User: The binder is an antibody Fv covering a largely helical surface, with a neighbouring loop and strand, on the ribosome maturation factor RimP N-terminal domain-containing protein from Bacillota.

The target is: MKEKIIEAVGNRLDKLEVWIDDVRLTREGTEETLEIVLDSKDMIDLQKVVMATRIINPILDKIDLIDHAYTLDVYAKEKGVEKDA

The starting design is: VH: EVQLQESGPSLVKPSQTLSLTCSVTGDSSRRYERSWIRKFPGNKLEYMGYIFPNGITDYHPSLKSRISITRDTSKNQHYLQLSSVTTEDTATYYCANVPSGYWGEGTLVTVSA VL: DIVLTQSPATLSVTPGDSVSLSCRASQSVSDFLHWYQQKSHESPRLLIKYATSRVSGIPSRFSGSGSGTDFTLSINSVETEDFGMYFCQQSYGLLMTFGGGTKLEIK

The predicted pose of the binder on its target:
């Protein structure tokens, strides 16, 4: 799953200077969440998270790896976070 | 196929709160940001704001003091609350998943005494 | 706010003419610029995404070009069904914004 998603995204996140660090599928009751963890050399601000999500969503529709409803959660890898970020 | 439908009143009095609901069908739409856009007389579009499934939200700066966009992911719905309306809020209101190109049919809301 | 300025405001043409619509951003939006068509009494329809990528089902007479701050939507040989409003929209900023629109009308 992770490999197929990374392959489908390709270089489309390069303009944001971020990459996919991890992909996780988690379940809480009947709710399934596909988590995509972003990493970069620099801090990832909210704008980059939003832009990455906007790029990834249509790609997930095209490759259609999961045959049931799920939520997408794209977020930055933790690196010793300050409270004001 | 993803379908979006706005619902709510077509006439609201000044100073009241405009409340609209967007109902979405199609599972793929649960991943996208959910947004409200309005089209004023004169064909001007304003992106009012959005909410992602994980709760990330932002609003047009001119609306921040009186707008709220919320969601209920279990119902596949999202909501607009716009308080203290004036006649300048008269517009056709659309719900949308704008990055995906899916838009509702739009609903005309008139603010008039 | 990223301001998108579209020109001209109105473009009057005869079917068969070729036209170009301009969109200029107040700051670079890279290629995160998209084009919509809206006909009377219809919802906006996405034509071009990411400056140049035509959406499936959109006729090949529509094409997009540009990056950064200057973008163009071209319609080669306008057909009667193409008349209506055209908007550019950016997804670079946290808040998306639309241009003021170009009305394409019959001469």

Numbering runs sequentially along each chain. What evidence do we have?

Reply: Every complex is modelled, so structures and binding outcomes alike are predictions, not measurements. Each trial is compared with the best design so far.

User: The first trial is heavy-chain F52D/light-chain S30G. F52 rests on target V50 and T53, while S30 grazes K15. What happens?

Reply: Predicted binding is weaker. Neither new residue keeps a steady contact. Aspartate probably suits that largely nonpolar patch poorly, though the swaps cannot be separated.

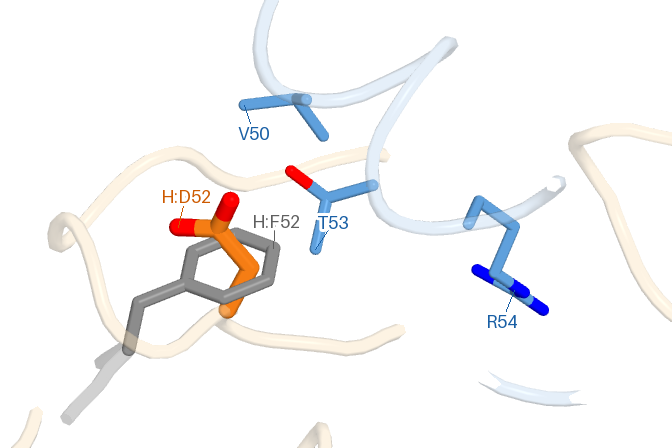
Heavy-chain F52D by target V50, T53 and R54, with the old side chain gray, the new one orange and target residues blue. Here and below, any dashes link polar atoms that lie close in one sampled model; the text counts only contacts that most of the models share.

User: Light-chain L94 touches target L46, Q47 and V50, and its backbone hydrogen-bonds to R54. What about L94Y?

Reply: The predicted effect is negative. Tyrosine keeps L46 and V50 but loses Q47 and the hydrogen bond, perhaps because its ring is too bulky.

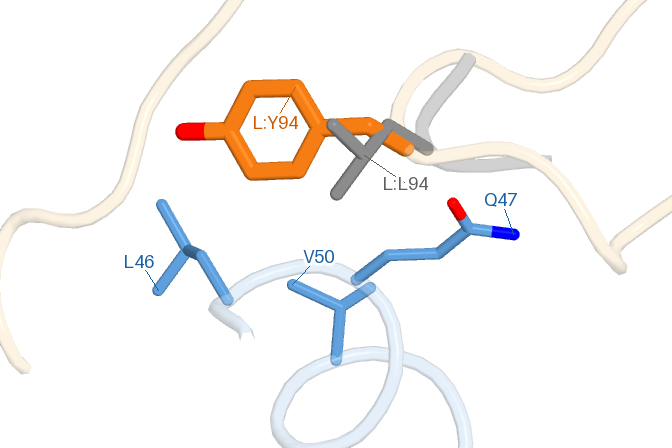
Light-chain L94Y by target L46, Q47 and V50.

User: Heavy-chain R31 forms a salt bridge with target D61, hydrogen-bonds to N57 and Y70, and lies against L60 and L72. And R31I?

Reply: It is predicted to be tolerated, but is not kept. Isoleucine makes no steady contact. Neighbouring heavy-chain R30 picks up a salt bridge to D61, which may compensate.

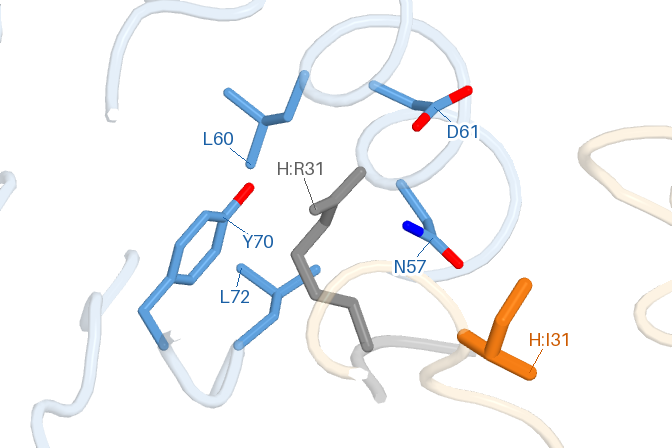
Heavy-chain R31I by target N57, L60, D61, Y70 and L72.

User: Next is heavy-chain P53F/light-chain F32W. P53 brushes target T71, and F32 sits on L16, M51 and I55.

Reply: The pair is predicted to be damaging. F53 reaches target L72 and D73, but W32 loses its hold on the hydrophobic patch. Either larger side chain could be shifting the binder.

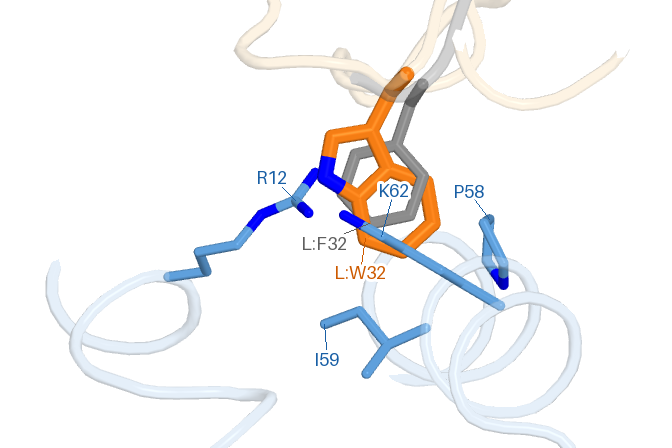
Light-chain F32W, with the old binder laid onto the new pose, by target R12, P58, I59 and K62.

User: What about light-chain F32Y, on that same patch?

Reply: Predicted binding is about the same, and F32 stays. Tyrosine preserves the packing and adds target K15, suggesting room for a hydroxyl but little reward.

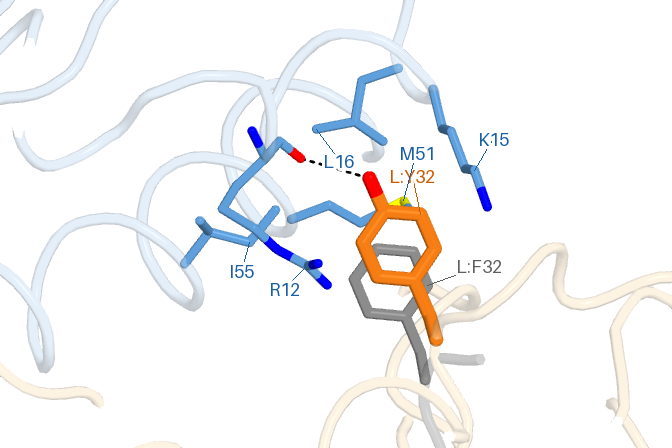
Light-chain F32Y by target R12, K15, L16, M51 and I55.

User: Heavy-chain D58N/light-chain S53T changes residues with no steady target contact. Does it matter?

Reply: The predicted effect is neutral, so neither is kept. The replacements also stay clear of the target.

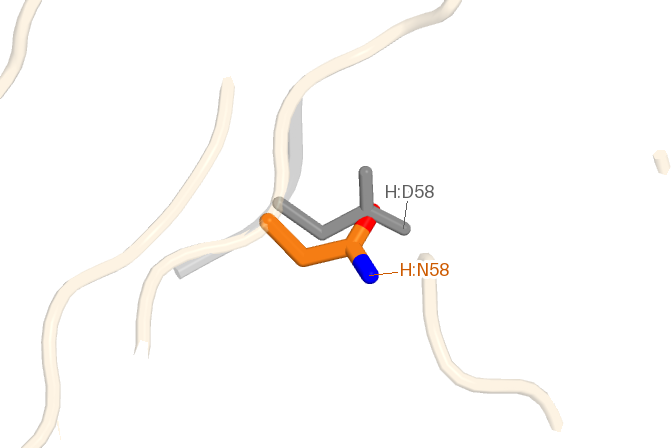
Heavy-chain D58N, with no target residue close enough to draw.

User: How does light-chain L94V fare, replacing the leucine against target L46, Q47 and V50?

Reply: It is predicted to be tolerated, though leucine stays. Valine gives up V50 but keeps L46, Q47 and the backbone bond to R54. A compact aliphatic side chain seems sufficient.

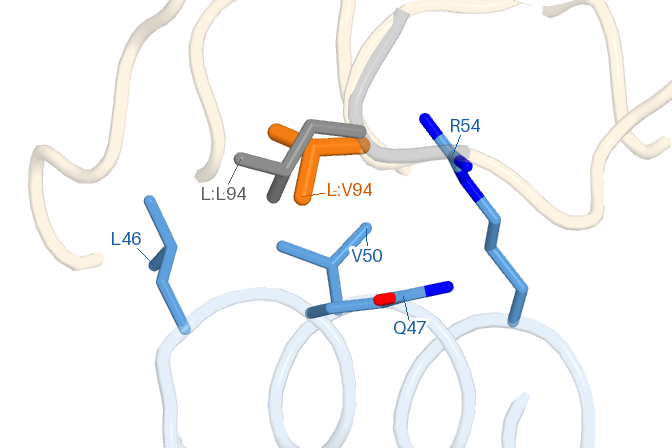
Light-chain L94V by target L46, Q47, V50 and R54.

User: Heavy-chain S100 has no steady target contact. What does S100E do?

Reply: Predicted binding is stronger, and the swap is carried forward. Glutamate lands near target D61, where like charges should repel. Heavy-chain Y32 gains a hydrogen bond to the target N57 backbone, so the benefit may be indirect.

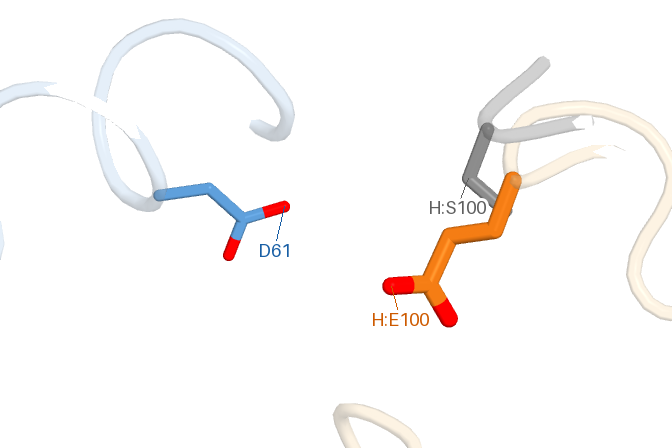
Heavy-chain S100E by target D61.

User: And heavy-chain T57K, where threonine also makes no steady contact?

Reply: This is predicted to be advantageous and joins the best design so far. Lysine stays off the target. Heavy-chain P99 and E100 gain packing on target R54 and P58, respectively, while Y32 loses its recent hydrogen bond. These shifts offer no clear explanation.

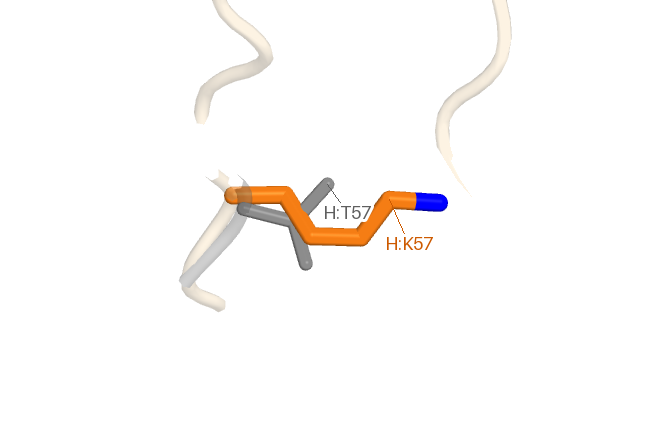
Heavy-chain T57K, with no target residue close enough to draw.

User: Light-chain G93 only skims target Q47 and R54. What about G93A?

Reply: The predicted effect is negative, although the contacts are unchanged. Possibly the loop needs a backbone shape that glycine adopts more easily.

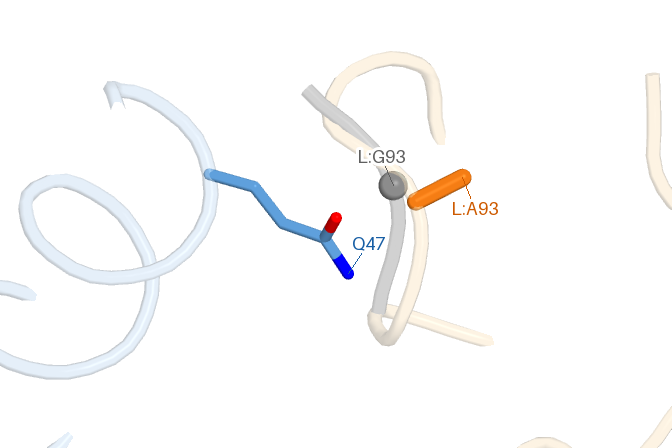
Light-chain G93A by target Q47.

User: Now heavy-chain R31H/Y32E. R31 bonds to target N57 and D61, while Y32 packs against both and hydrogen-bonds to D61.

Reply: Predicted binding weakens. Histidine hydrogen-bonds to D61 and lies along Y70, T71 and L72, but the salt bridge and N57 contacts disappear. E32 puts negative charge beside D61. Either swap could be responsible.

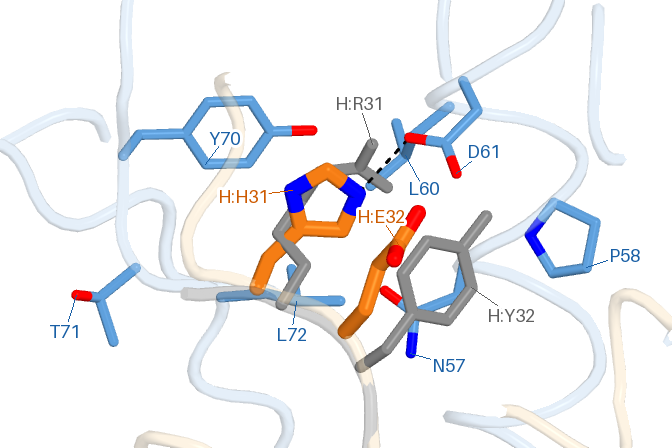
Heavy-chain R31H/Y32E by target N57, P58, L60, D61, Y70, T71 and L72.

User: What if heavy-chain R31, with those N57 and D61 bonds, changes alone as R31Y?

Reply: That is predicted to be damaging. Tyrosine keeps a backbone bond to N57 and touches D61, Y70 and L72, but cannot form the salt bridge. Unlike with isoleucine, R30 does not step in, which may explain the difference.

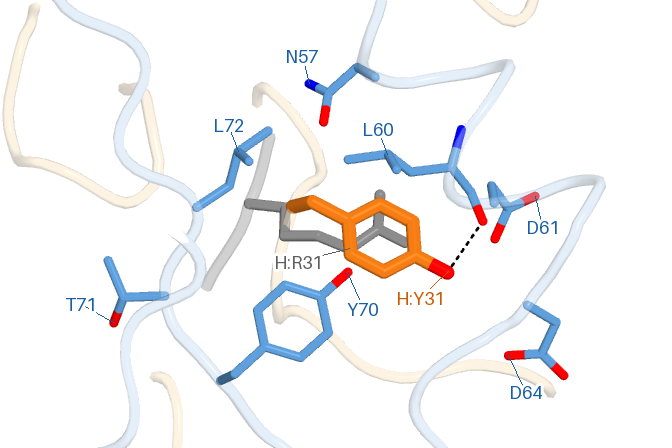
Heavy-chain R31Y by target N57, L60, D61, D64, Y70, T71 and L72.

User: Light-chain Y92 leans on target M51, with a backbone hydrogen bond to Q47. How does Y92D do?

Reply: Predicted binding is far weaker. Aspartate forms a salt bridge with target K15 but loses both original contacts, and some heavy-chain contacts go too. An exposed charge pair probably cannot replace a ring covering methionine.

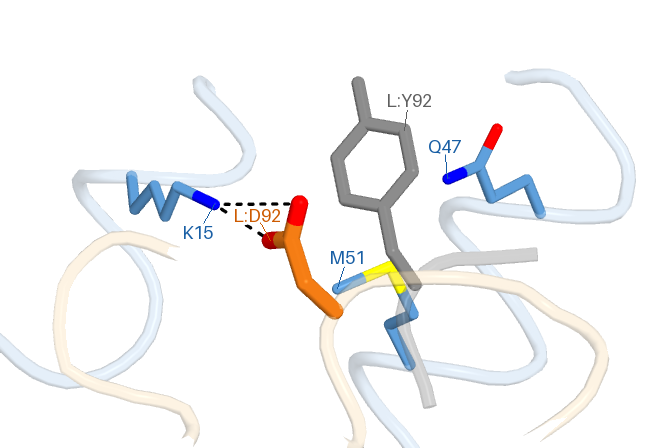
Light-chain Y92D by target K15, Q47 and M51.

User: Heavy-chain F52 still rests on target V50 and T53. What about F52R?

Reply: The predicted effect is negative. Arginine reaches L46 and V50 but leaves T53, and heavy-chain I56 loses L46. Taken with the aspartate trial, this suggests the patch prefers an uncharged ring.

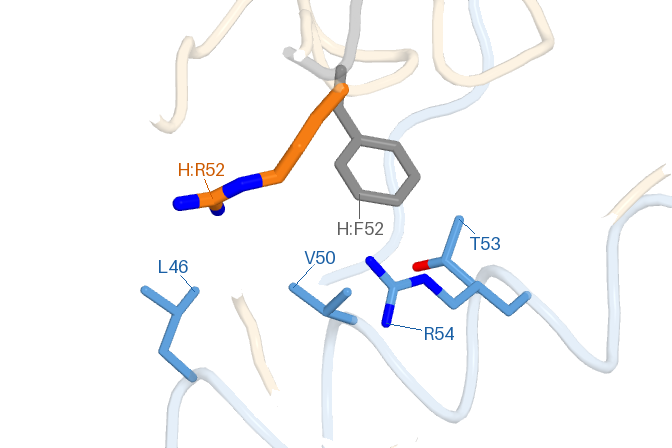
Heavy-chain F52R by target L46, V50, T53 and R54.

User: Next comes heavy-chain R34V/light-chain Y50D. R34 has no steady target contact, and Y50 grazes R54 and I55.

Reply: Predicted binding is stronger, and both are kept. Neither new residue contacts the target steadily, but heavy-chain R30 and R31 now engage target T71, while light-chain F32 leaves L16. Less positive charge near target R54 might help, though neither swap can be credited alone.

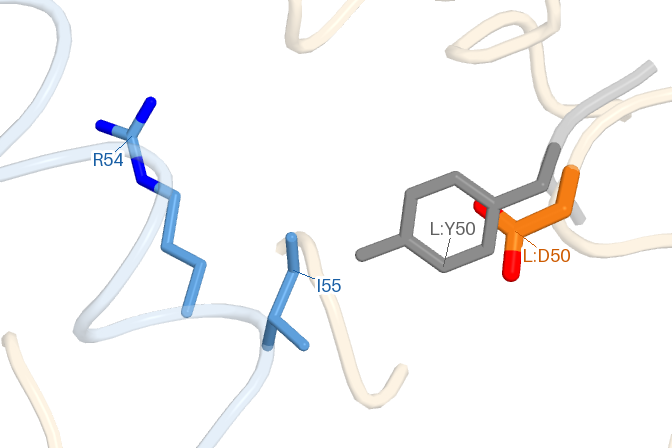
Light-chain Y50D by target R54 and I55.

User: Heavy-chain R31 now touches target N57, L60, D61, Y70, T71 and L72. What does R31H do alone?

Reply: It is predicted to be damaging. Histidine retains only a backbone bond to N57 and packing on Y70. Shorter and mostly uncharged, it probably cannot span the site, and nothing replaces the salt bridge.

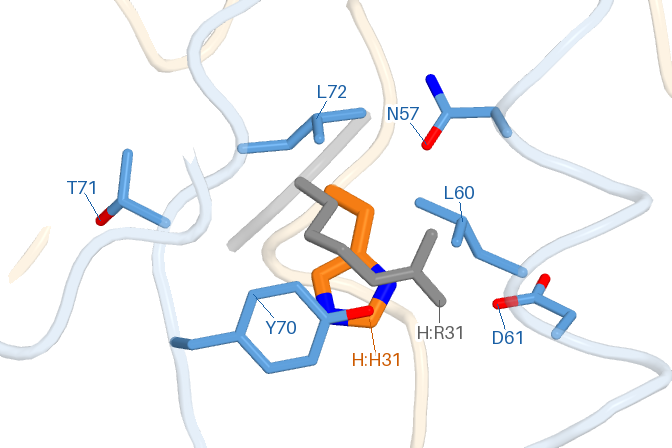
Heavy-chain R31H by target N57, L60, D61, Y70, T71 and L72.

User: Which design is best overall?

Reply: The one with heavy-chain R34V/T57K/S100E and light-chain Y50D. Its predicted binding is far stronger than the start's, and its interface is modelled with confidence.

Its sequence is: VH: EVQLQESGPSLVKPSQTLSLTCSVTGDSSRRYEVSWIRKFPGNKLEYMGYIFPNGIKDYHPSLKSRISITRDTSKNQHYLQLSSVTTEDTATYYCANVPEGYWGEGTLVTVSA VL: DIVLTQSPATLSVTPGDSVSLSCRASQSVSDFLHWYQQKSHESPRLLIKDATSRVSGIPSRFSGSGSGTDFTLSINSVETEDFGMYFCQQSYGLLMTFGGGTKLEIK

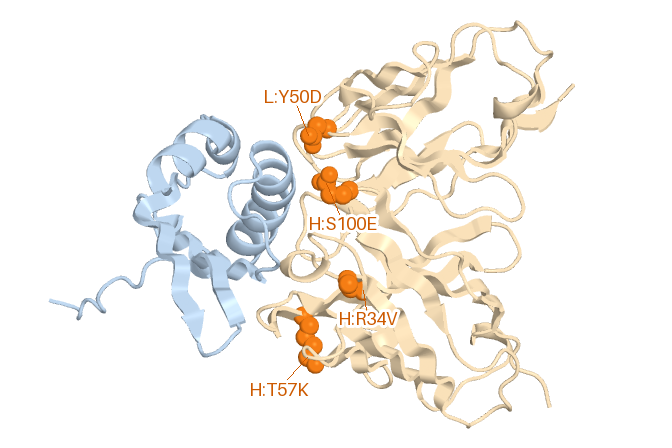
The final complex, with the target pale blue, the binder pale orange and side chains that differ from the start as orange spheres.

User: What does this target want from a binder?

Reply: The predictions favor uncharged packing along its helical face: aromatic rings at heavy-chain 52 for target V50 and T53 and at light-chain 92 for M51, phenylalanine or tyrosine at light-chain 32 for M51 and I55, and leucine or valine at light-chain 94 for L46 and Q47.

They also favor an arginine reaching target D61, normally heavy-chain R31, beside Y32. Heavy-chain E33 and light-chain D31 pair with target R54 and K15, though neither is varied. The retained swaps all lie outside the original main contacts and seem to act indirectly.

The predictions argue against charge at heavy-chain 52, aspartate at light-chain 92, tyrosine at light-chain 94, alanine in place of light-chain G93, and histidine or tyrosine at heavy-chain 31.